Designing a nanobody against an FeS cluster biogenesis protein

The surface this nanobody covers consists of a short strand, the loops around it and the edge of a helix. It belongs to an FeS cluster biogenesis domain-containing protein from Thermoactinomycetaceae.

Target sequence: MEIQVTGPAAKALRSKQGSETVAWRLAAVHAGCGCGEDLLFEMERDHPRPDDVWLKAEGIPFLIDPHSRSYLDRKLVVDYCEERGTFTLKSDSQIYRSHIRL

Starting nanobody: DVQLVESGGGLVHPGGSLRLSCAASGRISSNTVMGWFRQAPGKDREFVAAIFLDDGRTYYADSVQGRFTISRDNDKNSVYLQMNSLKPEDTAVYYCAAQDLSAGFDPDGTKAYWGRGTQVTVSS

Folding the sequences together gives this model.
Amino acid sequence: MEIQVTGPAAKALRSKQGSETVAWRLAAVHAGCGCGEDLLFEMERDHPRPDDVWLKAEGIPFLIDPHSRSYLDRKLVVDYCEERGTFTLKSDSQIYRSHIRL
Amino acid sequence: DVQLVESGGGLVHPGGSLRLSCAASGRISSNTVMGWFRQAPGKDREFVAAIFLDDGRTYYADSVQGRFTISRDNDKNSVYLQMNSLKPEDTAVYYCAAQDLSAGFDPDGTKAYWGRGTQVTVSS
């Protein structure tokens, strides 16, 4: 499993890292009222857990728990739209979440 | 096959210092993250500190920031944890861990390596 961070995304993520111990968790969570199987993907600051998969791109560490990994393709892309000020988490085949504000 | 061996644990009074070492045997790529987790009795194993072997970037848990320092010696395939200003709540078994980021990572997490642990006890 690998991750690519685009140039704009790397710049934006580095500007969001104010404190020194920040890794970004990529997580799949169930959302909604529980009557459907809506899956939401999140990017959040977190600390490593024993079973995490570590990824690094552009000097930025990412963490994925084993459950969330099962919903993600082998190659991930984090992109950033400067006009909107939002991130997108995607792969070659799908967009997991767009319009992410950190 | 990689084996991690911890050393340097022991008994120390509050405010004291200890230095833990972790030596890796076998092949370790420069694209490896190494670090420390700890487990107190009756609690889950928690993150302490990590260092990337390629660039030396470090990460610390909030509870140890400013008191603990992780460092590396790539020539010896070793990492160290300098623990200063120790508190009773730092009492735990400290485990060395390593994960190779350049290997074809197995979804079952079999590429993560763990040491057997070394006991640190902070007591008056």
């Amino acid at each position: 499993m690998e991750i690519q961070v685009t140039g704009p995304a790397a710049k934006a993520l580095r500007s969001k890292q104010g404190s020194e111990t920040v890794a970004w968790r990529l997580a799949a969570v169930h959302a909604g009222c529980g009557c459907g199987e809506d899956l939401l993907f999140e990017m959040e600051r977190d600390h490593p857990r024993p079973d995490d998969v570590w990824l690094k791109a552009e000097g930025i560490p990412f963490l994925i728990d084993p459950h969330s990994r099962s919903y993600l393709d082998r190659k991930l892309v984090v992109d950033y739209c400067e006009e909107r000020g939002t991130f997108t988490l995607k792969s070659d085949s799908q967009i997991y979440r767009s319009h992410i504000r950190l | 096959d990689v084996q991690l061996v911890e050393s340097g644990g022991g008994l120390v009074h509050p405010g004291g210092s200890l230095r833990l070492s972790c030596a890796a045997s076998g092949r370790i790529s420069s694209n490896t993250v190494m670090g420390w987790f700890r487990q107190a009795p009756g609690k889950d194993r928690e993150f302490v500190a990590a260092i990337f072997l390629d660039d030396g970037r470090t990460y610390y848990a909030d509870s140890v920031q400013g008191r603990f320092t992780i460092s590396r010696d790539n020539d010896k395939n070793s990492v160290y944890l300098q623990m200063n200003s120790l508190k009773p709540e730092d009492t735990a078994v400290y485990y060395c861990a390593a994960q190779d980021l350049s290997a074809g990572f197995d979804p079952d997490g079999t590429k993560a390596y763990w040491g057997r642990g070394t006991q640190v006890t902070v007591s008056s």

All structures and binding outcomes here are computational estimates, and none has been measured. Residues are numbered sequentially along each chain, without an antibody scheme, and belong to the binder unless marked as the target's. Each variant is built from and compared with the parent, the best design so far.

1. Is predicted binding enhanced by R57S in CDR2 and F105S in CDR3? Result: Yes, enhanced, and both edits carry forward. R57 hydrogen-bonds to the backbone of target G59, whereas serine only grazes target K56. F105 rests against target R69, and its replacement finds no lasting partner. Both old contacts appear dispensable, though their loss does not explain the gain.

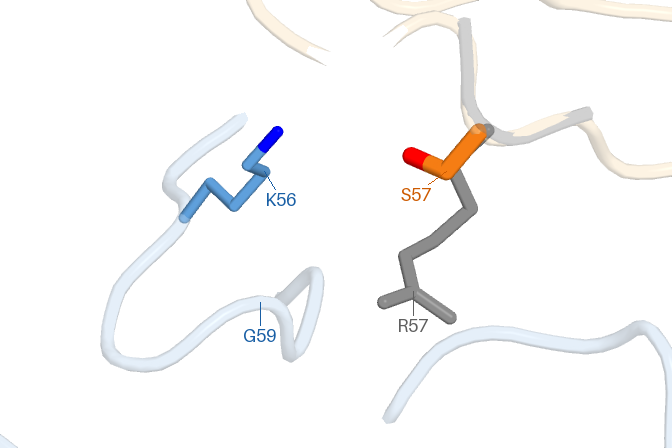
R57S near target K56 and G59, with the old side chain gray, the new one orange and target residues blue. These views use one predicted model apiece and draw its polar contacts as dashes; the text counts only contacts that most of the models share.

2. Compare the variant carrying D55N in CDR2 and L101Y and A103Y in CDR3 with the parent: which is predicted to bind more tightly? Result: The parent, which stays. The salt bridge from D55 to target K56 becomes a hydrogen bond. Y101 keeps contact with target W54 and adds target K56, while position 103 still meets target E2. Losing the charge pair may outweigh the added packing.

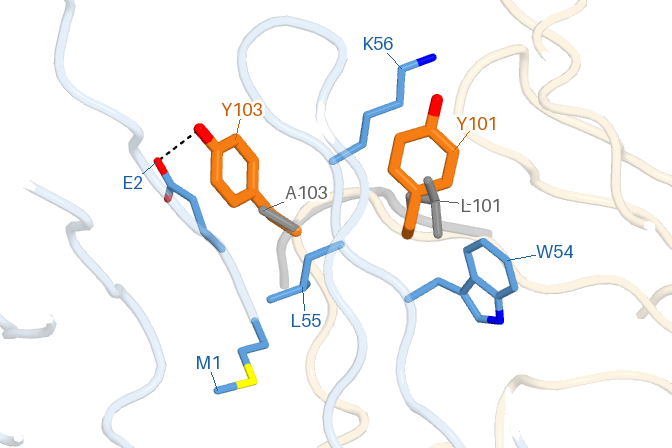
L101Y and A103Y with target E2, W54 and K56.

3. Could V33W in CDR1, F52E in CDR2 and G109E in CDR3 give a tighter predicted hold? Result: No, a far looser one. F52 lies against target W54, K56 and P61, but glutamate keeps only the lysine, forming a salt bridge. W33 still touches target W54, A50 loses it, and E109 has no stable contact. A new charge pair seems a poor substitute for nonpolar cover, though the bulk at 33 may also hurt.

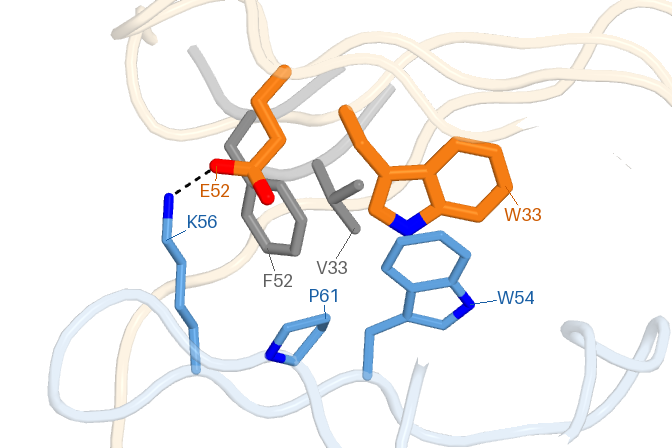
F52E and V33W with target W54, K56 and P61.

4. How does the variant with L53W in CDR2 and Q99Y and S102G in CDR3 compare in predicted affinity? Result: It outperforms the parent and replaces it. Q99 hydrogen-bonds to the backbone of target D52 and W54; tyrosine instead bonds to the backbone of target P50 and lies against target P50 and W54. Position 102, previously unengaged, gains backbone hydrogen bonds with target M1 and W54, and L101 reaches target L55. Glycine's flexibility may let the loop settle along the strand. Position 53 has no lasting contact before or after, and no edit can be credited alone.

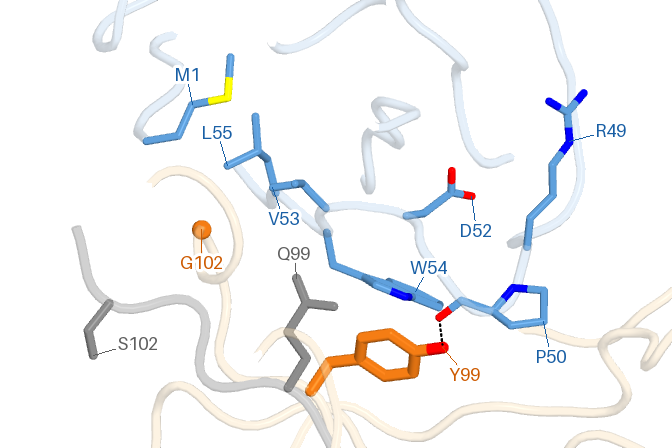
Q99Y and S102G with target M1, P50, D52 and W54.

5. Are D54A in CDR2 and Y99I bad news for predicted binding? Result: Yes, it suffers. Alanine removes the salt bridge from D54 to target K56. Isoleucine still meets target W54 but gives up the packing and hydrogen bond at target P50. Either loss could be responsible.

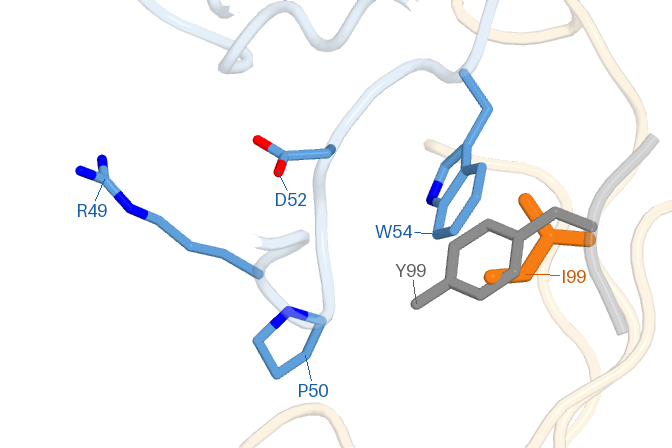
Y99I with target P50 and W54.

6. Would A50L and T58P in CDR2, with K111F in CDR3, be a step backward? Result: Yes, predicted binding worsens. L50 adds target P48 to its contact with target W54, and F111 covers target D51, V53 and P66, where lysine only skims the aspartate. Position 58 stays marginal. Framework F47 loses target W54, so the larger residue at 50 may crowd its neighbor.

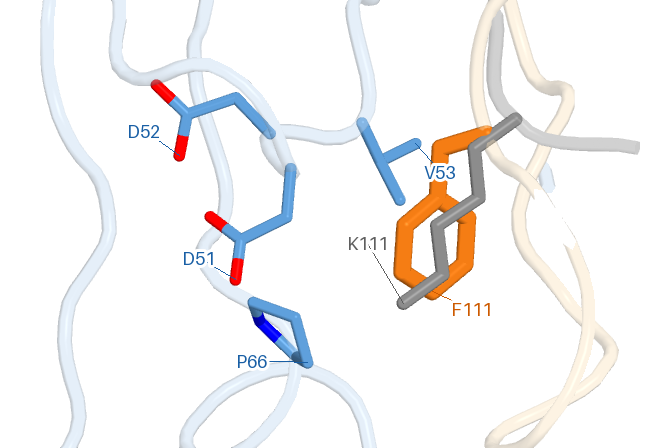
K111F with target D51, V53 and P66.

7. Is predicted binding enhanced by Y59I in CDR2 with G104A and P107D in CDR3? Result: Yes, enhanced, and this variant becomes the parent. Y59 spreads over target T21, V22, A23 and P48 and hydrogen-bonds to target H47 and the backbone of target D46. Isoleucine simply rests on target P61, and F47 loses target W54. A104 only brushes the target, and D107 has no regular partner. A compact nonpolar residue may suit the proline, but the contacts do not readily explain the gain.

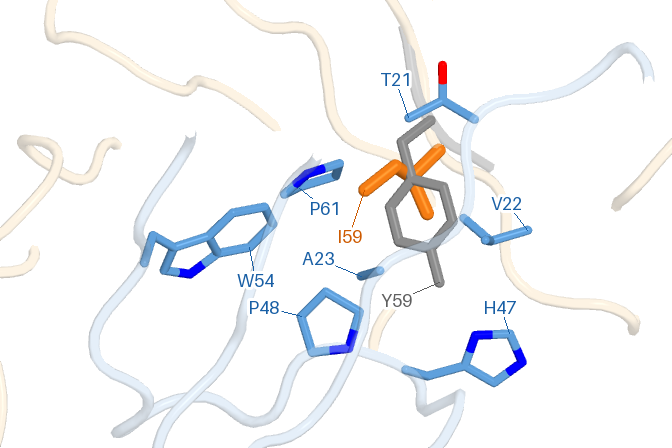
Y59I with target T21, V22, A23, H47, P48 and P61.

8. Which is expected to bind more tightly, the parent or the variant with F52K, A104E and S105D? Result: The parent, by far. Lysine keeps target P61 but loses target W54 and K56. The binder shifts, picking up target S19, and both salt bridges to target K56 break. Positions 104 and 105 are peripheral before and after, so the likelier cause is replacing an aromatic ring with a positive charge beside the target's lysine.

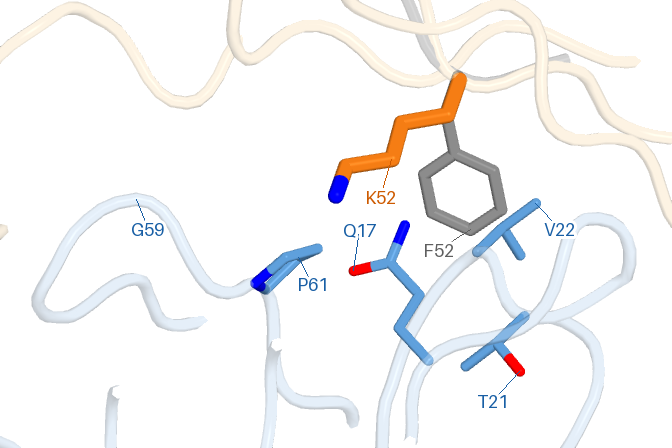
F52K with target T21, V22 and P61, the old binder overlaid on the new pose.

9. Could D55A and Y99Q tighten the modelled hold? Result: No, it loosens. Alanine cannot pair with target K56, and glutamine returns to its original backbone bonds while leaving target P50. S57 also loses a hydrogen bond to target K56, and L101 slips off target L55. Both edits plausibly contribute.

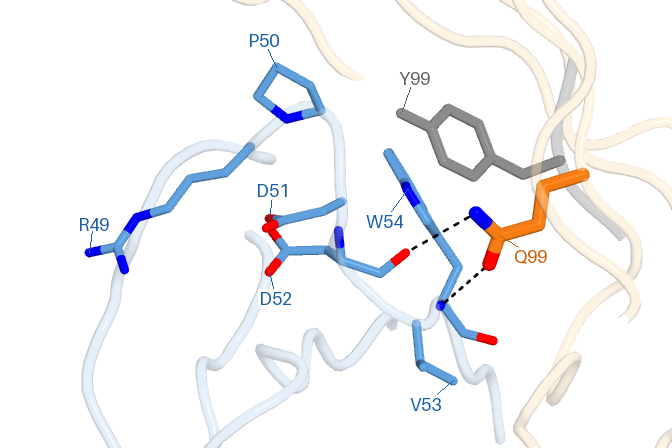
Y99Q with target P50, D52 and W54.

10. How does the variant with F52Y and G109H compare in computed affinity? Result: It falls short of the parent. Tyrosine keeps all of phenylalanine's partners, H109 newly reaches target D51, and T110 gains hydrogen bonds to the target backbone. However, L101 loses target L55 and K56, and G102 loses its bond with target M1. This rearrangement of CDR3 contacts may cost more than it adds.

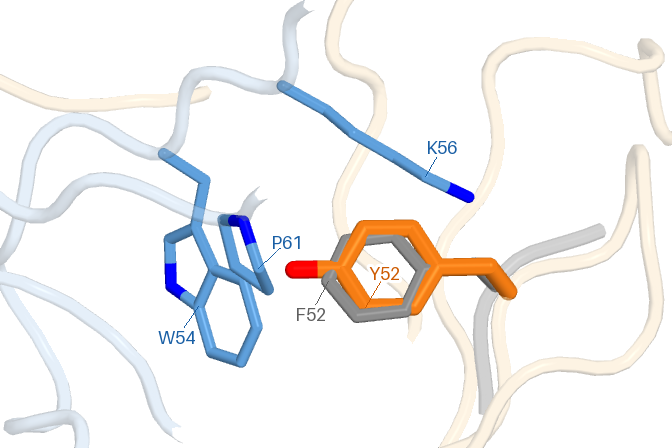
F52Y with target W54, K56 and P61.

11. Are D54W, I59L and Y99G bad news for binding? Result: Yes, predicted binding suffers badly. Tryptophan forfeits the salt bridge to target K56, and glycine has no side chain to cover target P50 and W54. Leucine trades target P61 for target T21, V22, P48 and W54, which apparently cannot make up for those losses.

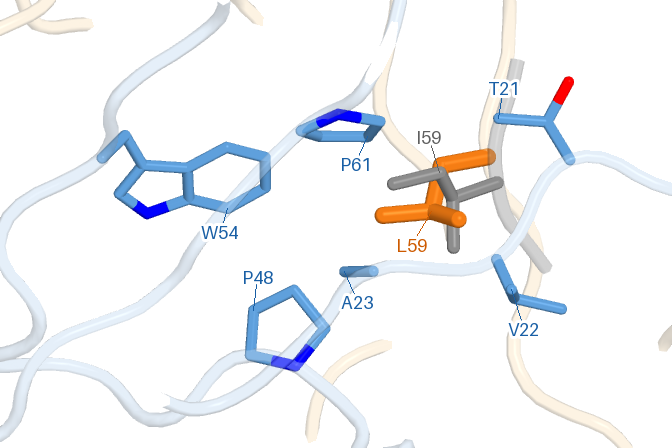
I59L with target T21, V22, P48, W54 and P61.

12. Would D54S and I59A, with D100Y in CDR3, be a step backward? Result: Yes, modelled binding worsens. Serine loses the salt bridge to target K56, alanine gives up target P61, and position 100 loses a faint touch on target W54. Since Y99 is retained, the decline suggests that D54, I59 or both matter in their own right.

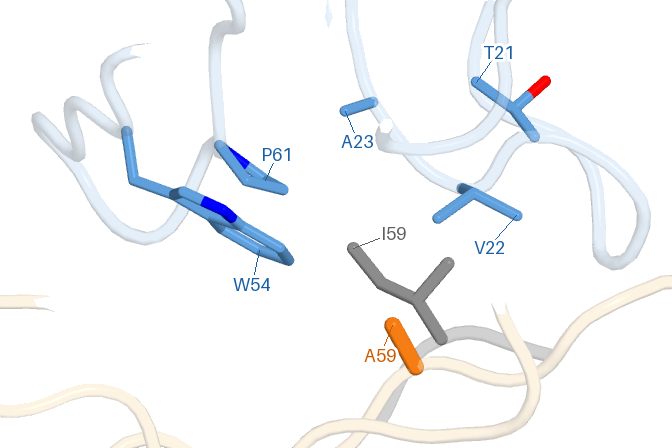
I59A with target V22 and P61.

13. Is predicted binding enhanced by Y99V, D100K and S105D? Result: No, essentially unaltered, so the parent stays. Valine leaves target P50 but still covers target W54, while positions 100 and 105 remain peripheral. Nonpolar contact with that tryptophan may be the main job of position 99, which would point to D54A as the larger problem in variant 5.

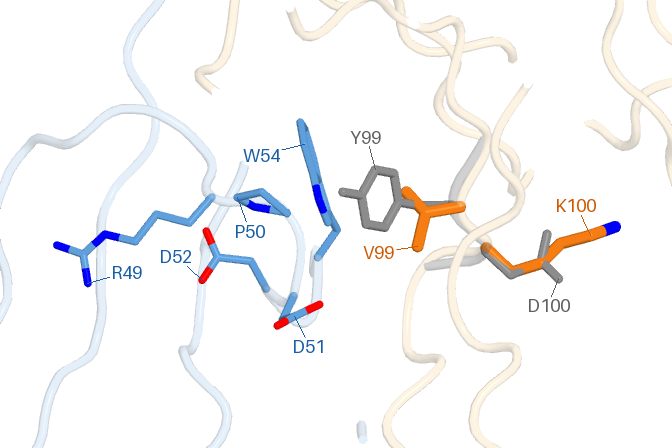
Y99V and D100K with target P50, D52 and W54.

14. Compare the variant carrying T58W, L101V and the CDR3 edit T110K with the parent: which is predicted to bind more tightly? Result: Neither; they look equivalent, and the parent is kept. L101 spans target W54, L55 and K56, whereas valine reaches only target L55. W58 remains marginal, K110 leaves target V53, and A50 loses target W54. New contacts may compensate, as K111 takes up target V53 and D108 forms a salt bridge with target R74.

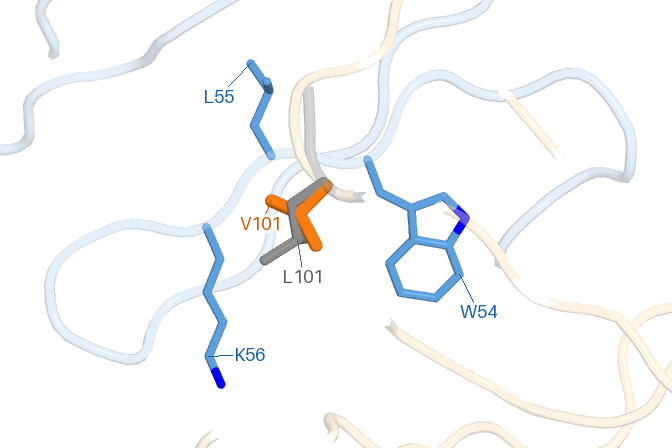
L101V with target W54, L55 and K56.

15. Could A103Y, A104G and T110Y give a tighter hold? Result: No, the predicted hold stays similar, and the edits are dropped. Positions 103 and 104 still only skim the surface. Y110 loses target V53, while D107 gains a salt bridge to target R69 and D62 leans on target H47. These CDR3 positions seem tolerant of size changes.

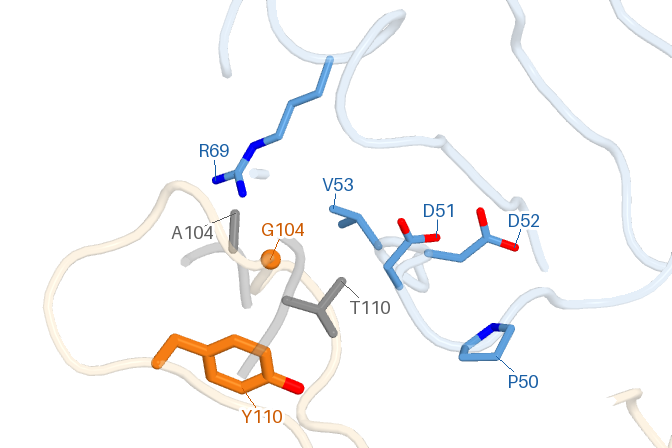
A104G and T110Y with target V53 and R69.

16. How does the variant with A50M, F52R and A104P compare in expected affinity? Result: It falls far short of the parent. Arginine keeps target P61 and bonds to the backbone of target G59, but leaves target W54 and K56. Methionine adds target P48, and proline has no lasting contact. The binder moves, and D55 and S57 lose target K56. The resemblance to variant 8 suggests that positive charge suits position 52 poorly.

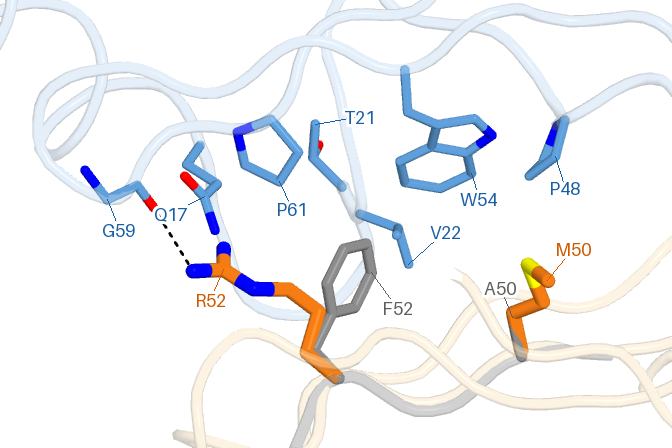
F52R and A50M with target P48, W54, G59 and P61, the old binder overlaid on the new pose.

17. Are D55E, I59F and Y99N bad news for computed binding? Result: Yes, it drops steeply. Glutamate preserves the salt bridge to target K56. F59 extends beyond target P61 to target T21 and W54, while A50, S57 and D62 lose contacts. Asparagine touches target W54 and bonds to the backbone of target D52, but leaves target P50. Crowding at 59 and polarity at 99 are both plausible causes.

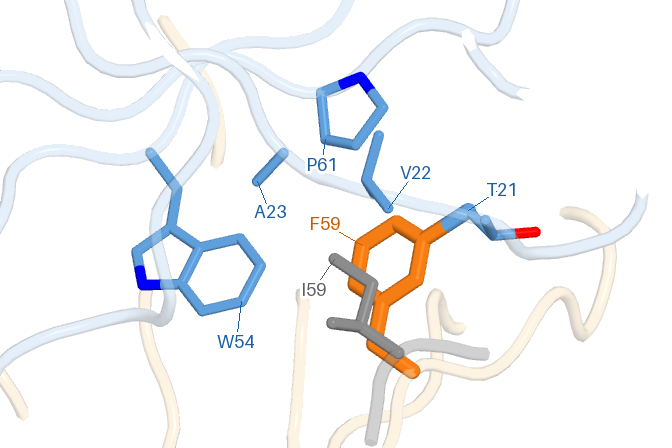
I59F with target T21, W54 and P61.

18. Would V33D, L101Q and A104G be a step backward? Result: Yes, predicted binding worsens greatly. Aspartate puts a charge against target W54 where valine offers a nonpolar surface. Glutamine keeps target W54 but loses target L55 and K56, and position 104 loses its light touch. G102 and D62 lose their backbone hydrogen bonds. Polar groups beside the tryptophan probably cost more than a new salt bridge from D108 to target R69 returns.

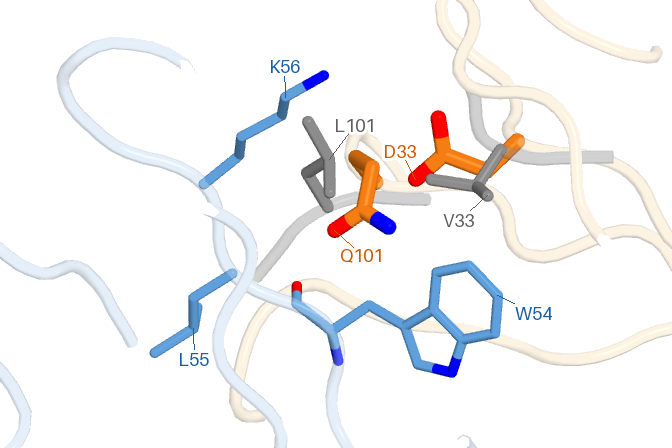
L101Q and V33D with target W54, L55 and K56.

The best design is variant 7, which carries L53W, R57S, Y59I, Q99Y, S102G, G104A, F105S and P107D. It is predicted to bind far better than the starting nanobody, and its interface is modelled with confidence.

Final sequence: DVQLVESGGGLVHPGGSLRLSCAASGRISSNTVMGWFRQAPGKDREFVAAIFWDDGSTIYADSVQGRFTISRDNDKNSVYLQMNSLKPEDTAVYYCAAYDLGAASDDDGTKAYWGRGTQVTVSS

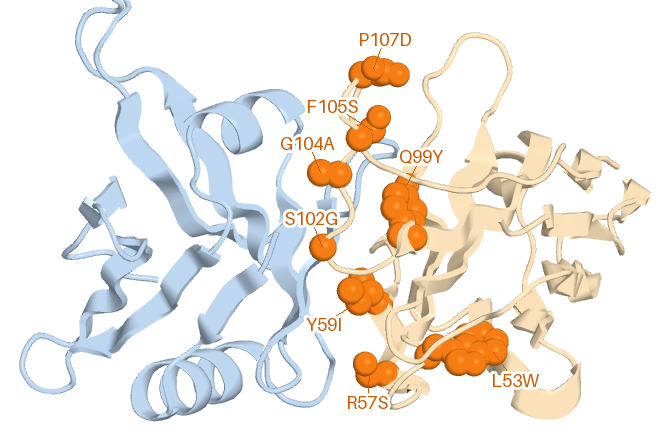
The final complex, with the target pale blue, the binder pale orange and side chains that differ from the start as orange spheres.

Because edits always come in groups, the preferences of single positions are inferences. The predictions favor nonpolar cover for target W54: valine at 33, a small alanine at 50, phenylalanine at 52, tyrosine or perhaps valine at 99, and an aliphatic residue at 101. They also favor D54 and D55 paired with target K56, isoleucine at 59 against target P61, and glycine at 102 bonded to the target backbone. Framework F37, R45, F47 and W114, never edited, cover the target loop from H47 to P50.

The predictions argue against charge at 33 or 52, extra bulk at 33, 50 or 59, removing either CDR2 aspartate, and glycine or an amide at 99. Positions 103 to 105 and 110 appear more forgiving, but added contacts at the rim do not seem to repay disruption around target W54 and K56.